Client: I want to understand the patch this nanobody covers on its target, a globin-like protein from Spirurina, a group of parasitic nematodes. What kind of surface is it?

Consultant: Mostly helical and rich in exposed aromatic side chains, with acids and lysines around them and a loop alongside. Structures and binding calls alike are computed here, not measured, so whether any version really binds is unknown.

Client: These are the two sequences, each numbered sequentially from its first residue.

Target: MLACHALADMQDDPSTFKAYSREIIDRHLRMNIHLEPKWWNDFWQIFLEFLETKGPVDDATKKAWLELGKQFSDECLAHLKNLGQPH

Starting binder: QVQLVESGGGLVQAGGSLRLSCAASRSDVFIYSMGWYRQAPGKQRELVADINRRGSTNYADSVKGRFTIARDNAKNTAYLQMNSLKPEDTAVYYCNALDFDRGFEYLWGQGTQVTVSS

The two are predicted to dock like this:
Amino acid sequence: MLACHALADMQDDPSTFKAYSREIIDRHLRMNIHLEPKWWNDFWQIFLEFLETKGPVDDATKKAWLELGKQFSDECLAHLKNLGQPH
Amino acid sequence: QVQLVESGGGLVQAGGSLRLSCAASRSDVFIYSMGWYRQAPGKQRELVADINRRGSTNYADSVKGRFTIARDNAKNTAYLQMNSLKPEDTAVYYCNALDFDRGFEYLWGQGTQVTVSS
């Protein structure tokens, strides 16, 4: 859950949010770990499905996480595109 | 902390089969993806197969049609069924998993030797 709280705390600081998102992509590339672009789009929905196995999550909370997750995924995929990687 | 416990390697003759297992030490954590990489002596580590929590998979071209990856989300455990094994499949196989709670860090197993004799 630390990653989720870190991203939420950064929402009011767009430059830090972008830098964090891009570093996650850069980390994967440095480690030669396979990046499936489609999986970055699906990540947050799948995470919410997991959370719902632990207890109910109200609609406002789900909406807030999906909006934050979309911003994160969009930045990650844009960075991959700028680097000439599959996106 | 979450650790990956690997099992299932060994020595097998060409044409044979092995099944690798990789279990996360906790079932209550979000493990988004699990997979195997392999490294033969003098070569770079390469992806063999991976799978996300919804069952979407990727395979290296060299193993397509011979290897199948699956996972059991309730146990946070992945399985790699390796059929029609060839000597060029000989390598140390490393399980990995994406642990979201640790800031999108990958966990790695200790590695499992697979040796395919002709």

Consultant: On the target, Trp39, Phe43, Ile46, Phe47 and Phe50 form the greasy centre. Asp42, Glu49, Lys38 and Lys54 supply charge, and His34 sits in the loop. The binder reaches them with all three CDRs, and the starting design is our first baseline.

Client: Judge the N52G variant. Binder Asn52, in CDR2, packs against target Trp39. Does predicted binding drop?

Consultant: Yes, it drops a long way. The model no longer settles on a trustworthy placement for the binder. Glycine has no side chain to offer Trp39, which probably contributes. The baseline stays.

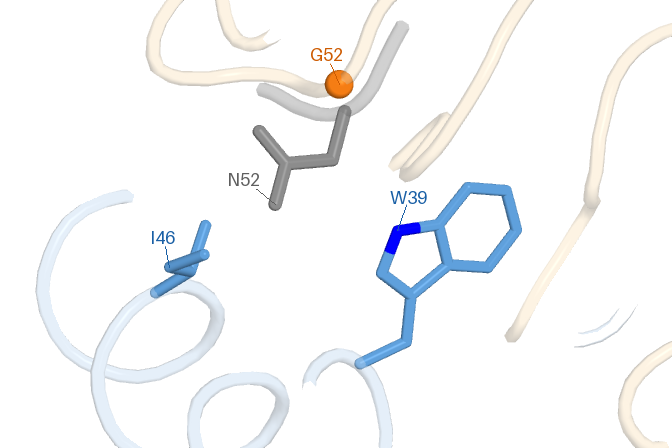
Binder change N52G near target Trp39 and Ile46, with the old side chain in gray, the new one in orange and the target's residues in blue. Only one of the repeated predictions is pictured each time, with dashes for its possible hydrogen bonds; the description keeps to bonds found in a majority of the models.

Client: My supervisor asked me to check D101A. Asp101, in CDR3, only grazes target Met1 and Leu2. Is this a better binder than the baseline?

Consultant: No, the two are predicted to be on par. Ala101 forms a backbone-to-backbone hydrogen bond with target Ala3. The aspartate side chain was doing little in this pose, so losing it plausibly costs little. The baseline is unchanged.

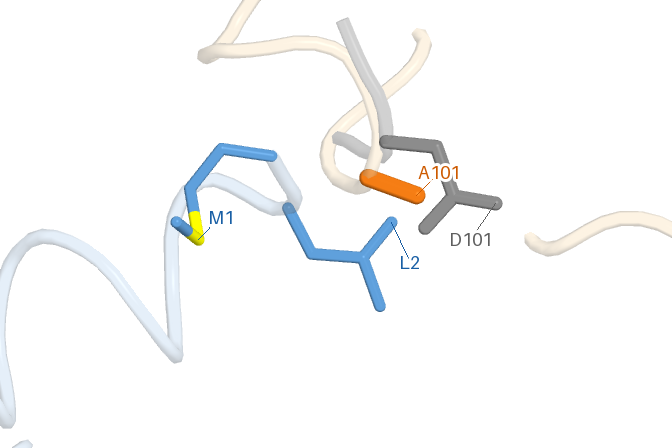
Binder change D101A beside target Met1 and Leu2.

Client: True or false: V29T would cost the binder some of its binding. Val29, in CDR1, lightly touches target Phe50.

Consultant: False; binding is predicted to hold. Thr29 has no steady contact, but the whole pose shifts. Binder Phe30 leaves Phe43 and Phe47 for Glu49 and Thr53, Arg53 leaves Phe50, and Asn52 gains a hydrogen bond to Asp42. These gains and losses may offset each other. The change isn't adopted.

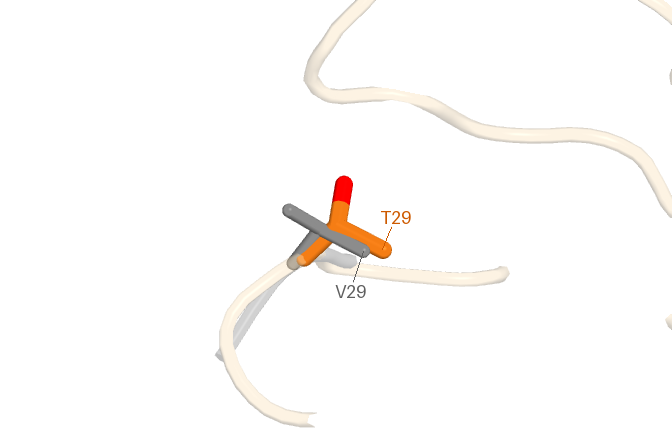
Binder change V29T, with the old binder laid onto the new pose and no target residue close enough to be drawn.

Client: If R102E were adopted, would it be worth keeping? Arg102, in CDR3, has no steady contact with the target.

Consultant: Not especially; predicted binding barely changes. Glu102 makes no steady contact either. Even a reversed charge seems to matter little here, probably because the side chain lies outside the working interface. We keep the baseline.

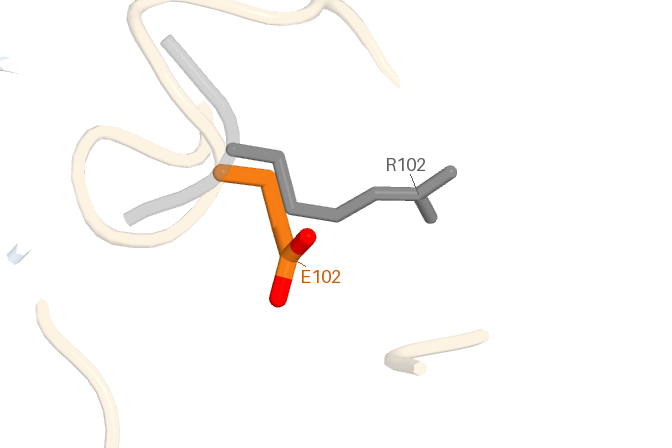
Binder change R102E, with no target residue close enough to be drawn.

Client: Rate S56R together with R102D. Ser56, in CDR2, packs on target Trp39 and hydrogen-bonds to it, while Arg102 is again free of the target.

Consultant: Neutral, most likely. Arg56 swaps Trp39 for a salt bridge with target Asp42, which may make up for the lost hydrogen bond. Asp102 touches nothing steadily. The pose shifts much as it does with V29T. The baseline stands.

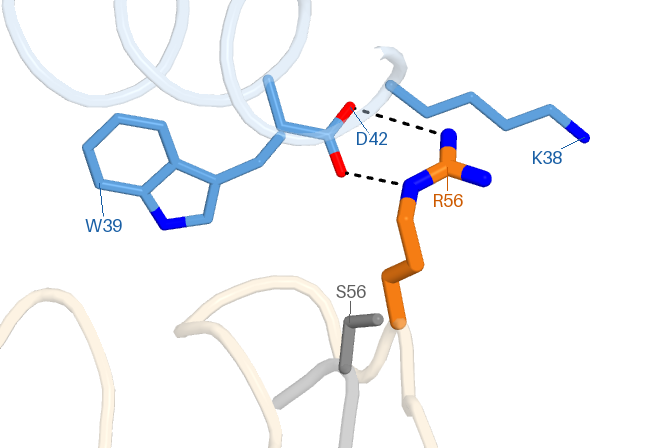
Binder change S56R near target Lys38, Trp39 and Asp42.

Client: Compare Y32L with the baseline. Tyr32, in CDR1, packs on target Trp39, Phe43 and Ile46, and its side chain hydrogen-bonds to the backbone of Trp39. Which binds more tightly?

Consultant: The baseline, by prediction. Leu32 keeps only Phe43. Nearby, Phe30 loses Phe43, Arg53 loses Phe50 and Ser56 loses its hydrogen bond to Trp39, though Asn58 picks up Glu36. Leucine has no aromatic ring to lay against this aromatic patch, a likely part of the cost. It is not carried forward.

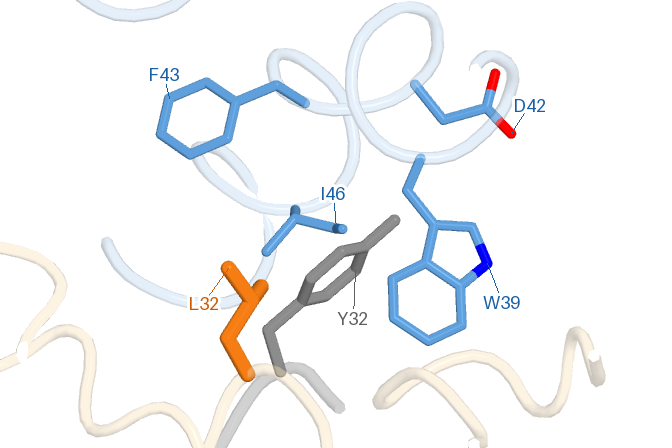
Binder change Y32L near target Trp39, Asp42, Phe43 and Ile46.

Client: Judge I31V with R54M. Ile31, in CDR1, has no steady target contact. Arg54, in CDR2, packs on target Ile46 and forms a salt bridge with Glu49. Does binding drop?

Consultant: No, it is predicted to hold steady. Val31 remains uninvolved. Met54 gives up the salt bridge but still packs on Ile46, and that retained greasy contact may be enough to balance the loss. The baseline stays.

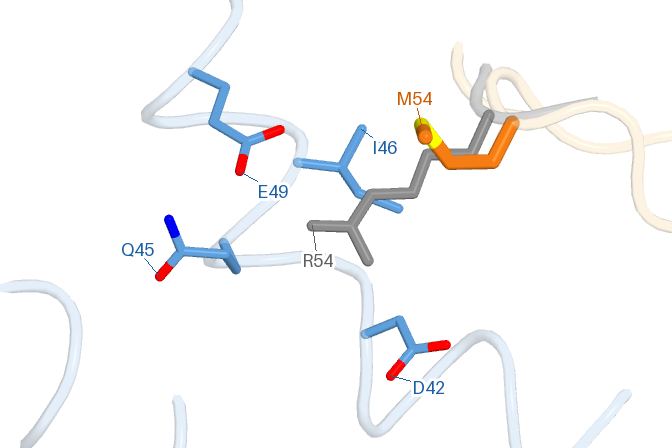
Binder change R54M near target Asp42, Gln45, Ile46 and Glu49.

Client: Is the D28A version a better binder than the baseline? Asp28, in CDR1, lightly touches target Phe50 and Lys54.

Consultant: No, it is predicted to be a poorer one. Ala28 has no steady contact, and the pose shifts. Phe30 moves to Glu49 and Thr53, Leu47 gains Ile33, and Tyr32 loses its hydrogen bond to the backbone of Trp39. Losing a negative charge near Lys54 may hurt, but the contacts don't fully explain the result. The change is dropped.

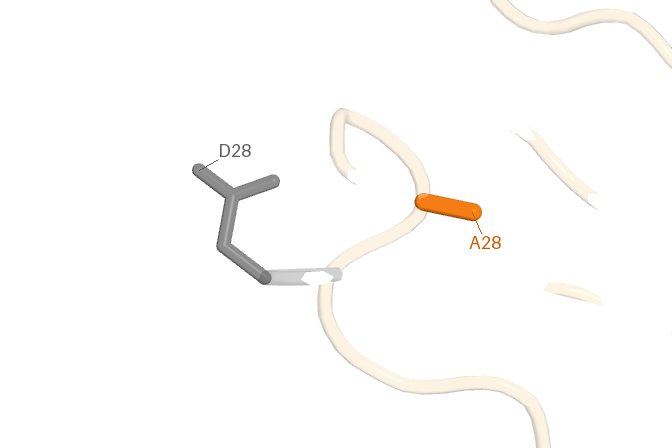
Binder change D28A, with the old binder laid onto the new pose and no target residue close enough to be drawn.

Client: True or false: V29T combined with Y32F would cost some binding. Val29 grazes Phe50, and Tyr32 has the contacts you described.

Consultant: False; it is predicted to gain binding. Phe32 still packs on Trp39, Phe43 and Ile46 without the hydrogen bond, and the pose shifts as it does with V29T alone. V29T alone is about neutral, so the gain comes from Y32F or from the pairing. Plausibly, a purely greasy ring suits this greasy patch. Both changes enter the new baseline.

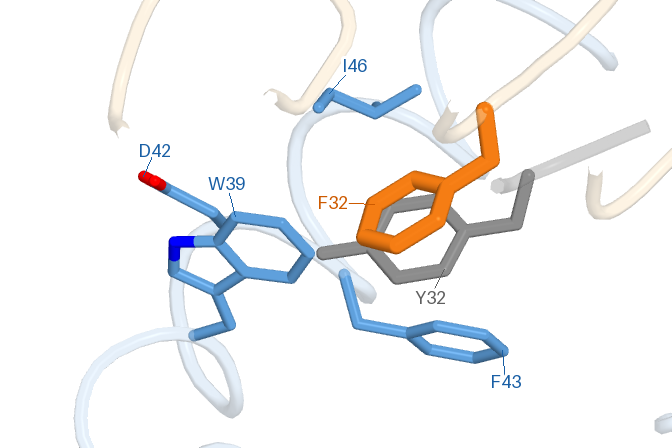
Binder change Y32F near target Trp39, Asp42, Phe43 and Ile46.

Client: If F32Y and L98F were adopted on that baseline, would they be worth keeping? Phe32 packs on Trp39, Phe43 and Ile46, and Leu98, in CDR3, just brushes Phe43.

Consultant: No, predicted binding declines. Tyr32 regains the hydrogen bond and keeps its packing, and Phe98 now packs on Phe43. However, Asn52 loses its packing on Trp39, and Ser56 its hydrogen bond there. The larger ring at 98 may disturb its neighbours, but the pair can't be separated. The baseline keeps Phe32 and Leu98.

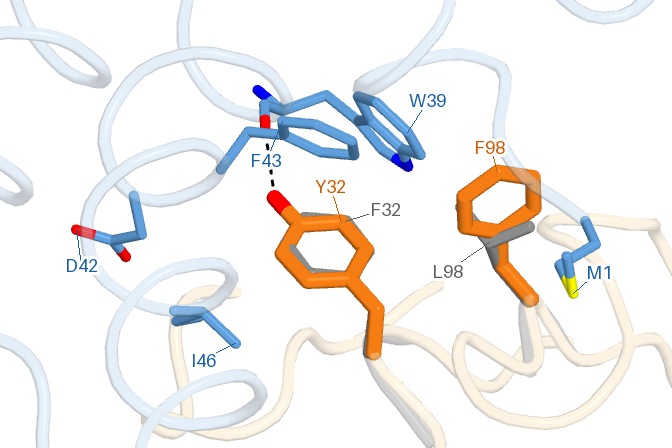
Binder changes F32Y and L98F near target Met1, Trp39, Asp42, Phe43 and Ile46.

Client: Rate R54M by itself. In this baseline Arg54 packs on target Gln45 and Ile46 and pairs with Glu49.

Consultant: Beneficial, most likely. Met54 packs on Asp42 and Ile46, while neighbouring Arg53 takes over the salt bridge with Glu49. The binder thus plausibly keeps its charge pairing and adds a greasy side chain. R54M joins V29T and Y32F in the new baseline.

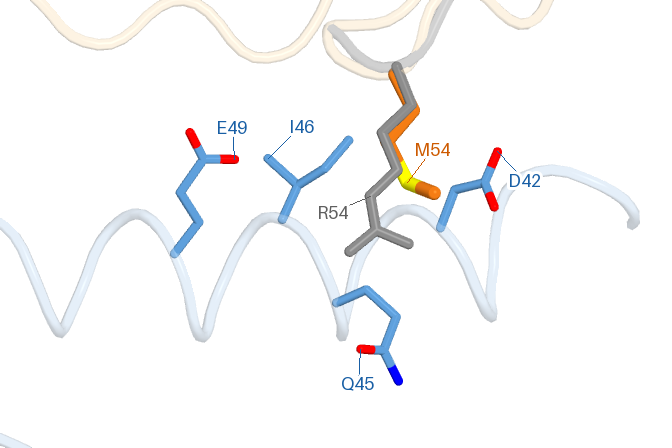
Binder change R54M near target Asp42, Gln45, Ile46 and Glu49.

Client: Compare S33L plus S56R with that baseline. Ser33, in CDR1, packs on Trp39; Ser56 packs on it and hydrogen-bonds to it. Which binds more tightly?

Consultant: The baseline, by a wide predicted margin. Leu33 still packs on Trp39. Arg56 pairs with Asp42 but also sits close to Lys38, a like charge that may repel it. Tyr37 loses its hydrogen bond to the backbone of His34, Leu47 its packing on His34, and Thr57 its backbone hydrogen bond to Lys38. This round can't say which change does the harm. Neither is kept.

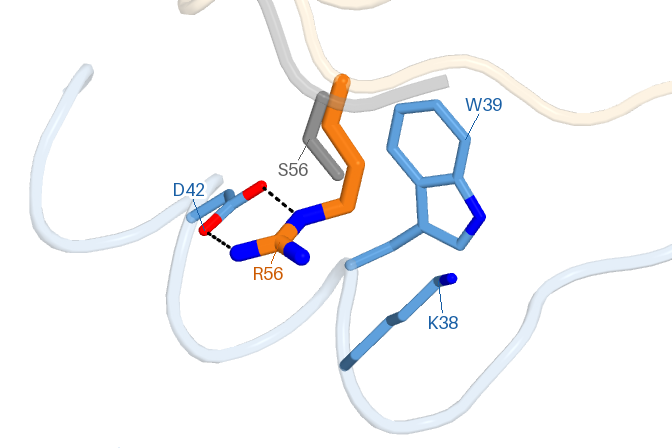
Binder change S56R near target Lys38, Trp39 and Asp42.

Client: Judge I31V with S33L. Ile31 is still idle, and Ser33 packs on Trp39. Does binding drop?

Consultant: Yes, steeply, by prediction. Leu33 packs on Leu35 and Trp39, but the pose shifts. The Tyr37 and Leu47 contacts with His34 disappear again, as does Asn58's hydrogen bond to Lys38. Val31 touches nothing steadily, so suspicion falls on the bulkier Leu33, though the pair leaves that unproven. The baseline remains.

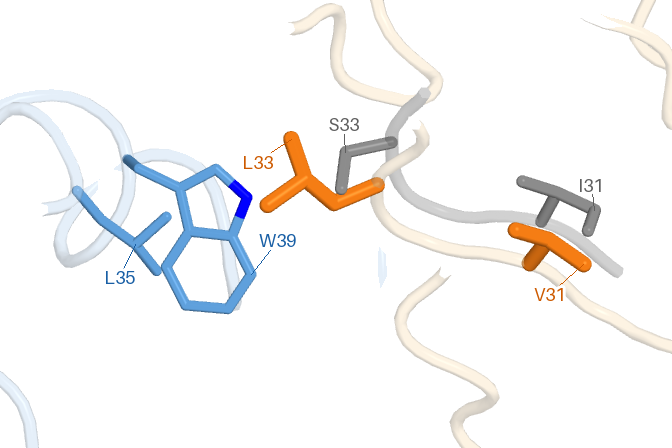
Binder changes I31V and S33L near target Leu35 and Trp39.

Client: Is D101L a better binder than the baseline? Asp101 now packs on target Phe50 and forms a salt bridge with Lys54.

Consultant: No, it is predicted to be a poorer one. Leu101 keeps Phe50 but cannot pair with Lys54, the likeliest cost. Phe30 also loses Thr53, and Asn58 loses Trp39. D101A looked neutral earlier, but in that pose Asp101 had no salt bridge to lose. Asp101 stays.

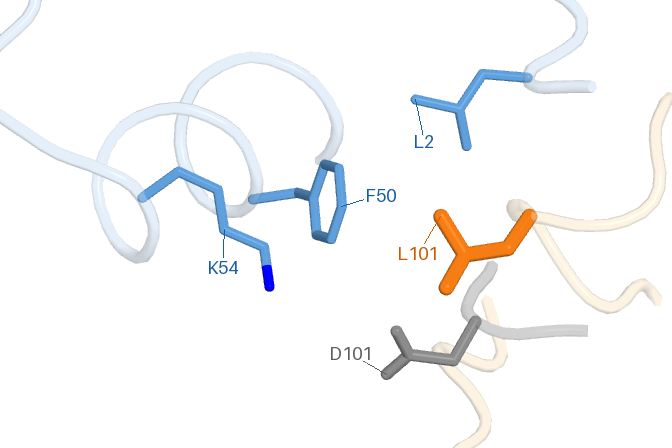
Binder change D101L near target Leu2, Phe50 and Lys54.

Client: True or false: S33L alone would cost some binding. Ser33 packs on Trp39.

Consultant: True, and the predicted loss is large. Leu33 reaches Leu35 and Trp39, yet Phe32 loses Trp39, and Tyr37 and Leu47 lose their His34 contacts. Phe104's new contacts with Ala3, Ile24 and His28 don't rescue it. The extra bulk probably displaces better-placed neighbours. Ser33 stays in the baseline.

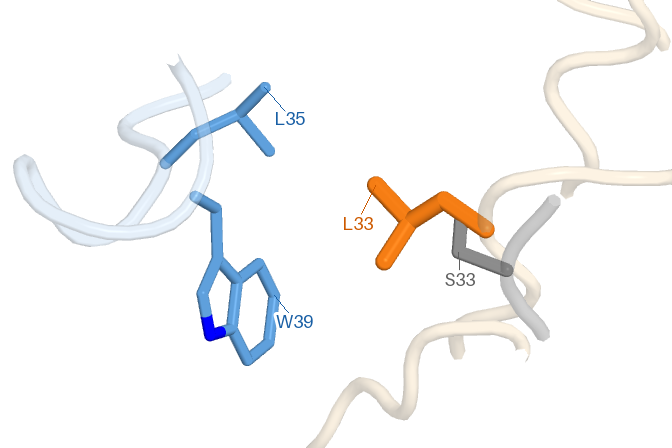
Binder change S33L near target Leu35 and Trp39.

Client: If D50I and S56V were adopted, would they be worth keeping? Asp50, in CDR2, packs on Trp39, and Ser56 packs on and hydrogen-bonds to it.

Consultant: No, predicted binding declines badly. Ile50 packs on His34 and Trp39, but Val56 only skims Trp39 and Asp42. Hydrogen bonds to Lys38 from Thr57's backbone and from Asn58 vanish too. Valine's side chain can't replace serine's hydrogen bond, which may be part of the cost, but the two changes aren't separated. The baseline holds.

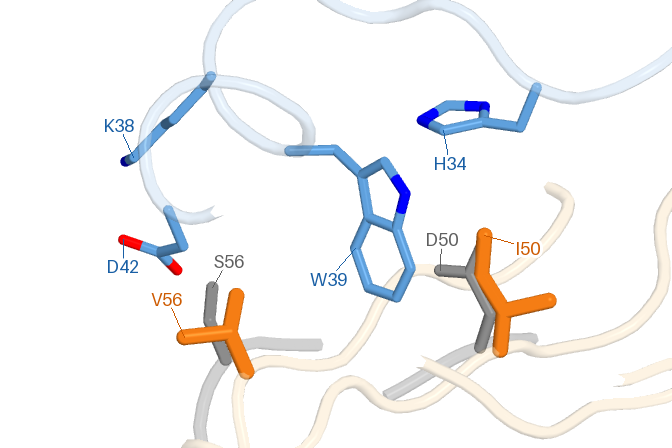
Binder changes D50I and S56V near target His34, Lys38, Trp39 and Asp42.

Client: Rate D50W with D101M. Asp50 packs on Trp39; Asp101 packs on Phe50 and pairs with Lys54.

Consultant: Harmful, most likely, and strongly so. Trp50 moves to Ile33 and Leu35, and Met101 to Met1 and Phe47. The pose shifts, returning Phe30 to Phe43 and Phe47, while Phe32 loses Ile46. Losing Asp101's charge pairing probably contributes, but the shares can't be divided. Neither is adopted.

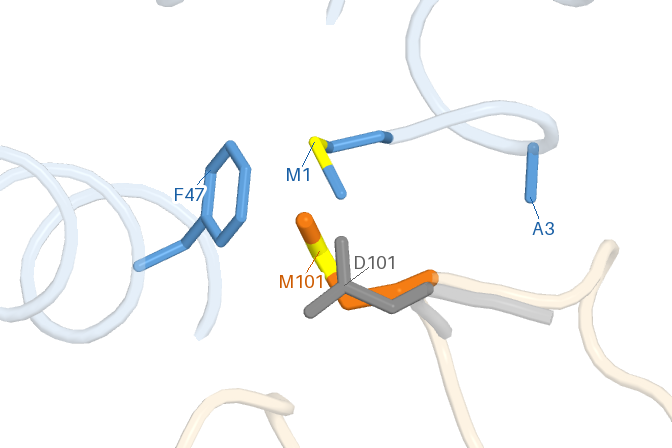
Binder change D101M near target Met1, Ala3 and Phe47, with the old binder laid onto the new pose.

Client: Which design comes out best overall?

Consultant: The starting binder with V29T, Y32F and R54M. It is predicted to bind better than the start, with moderate confidence in its interface.

Best design: QVQLVESGGGLVQAGGSLRLSCAASRSDTFIFSMGWYRQAPGKQRELVADINRMGSTNYADSVKGRFTIARDNAKNTAYLQMNSLKPEDTAVYYCNALDFDRGFEYLWGQGTQVTVSS

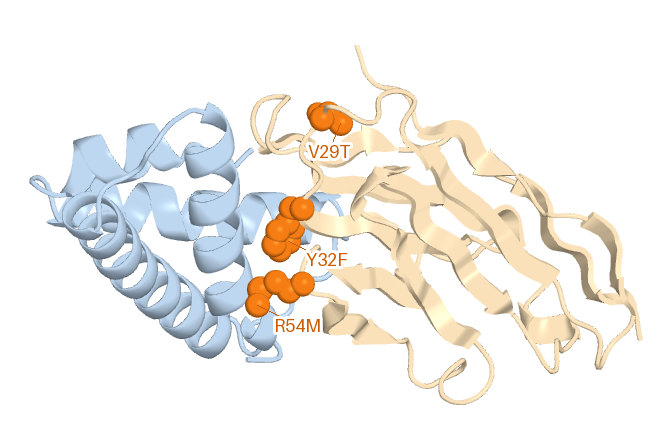
The whole complex, with the target in pale blue, the binder in pale orange and the changed side chains, V29T, Y32F and R54M, as orange spheres.

Client: So what does this target want from a binder?

Consultant: The predictions favor an aromatic side chain at 32, against Trp39, Phe43 and Ile46. Phenylalanine looks best, though it was never tested apart from other changes. Position 33 should stay small: leucine fails alone and in both pairs. Position 52 needs a real side chain, since glycine loses the pose.

At 54, methionine suits Ile46, especially when Arg53 can pair with Glu49. Keep an acid at 101 when it reaches Lys54, and preferably at 28, where the reason is less clear. Asp50 and Ser56 are best left alone, although that advice rests on paired changes, and S56R is neutral in one of them. Positions 31 and 102 seem tolerant, as neither makes steady contact.

Above all, avoid bulk beside Trp39 at 33, and don't trade a working salt bridge for grease. A new contact isn't automatically a gain if its neighbours lose theirs.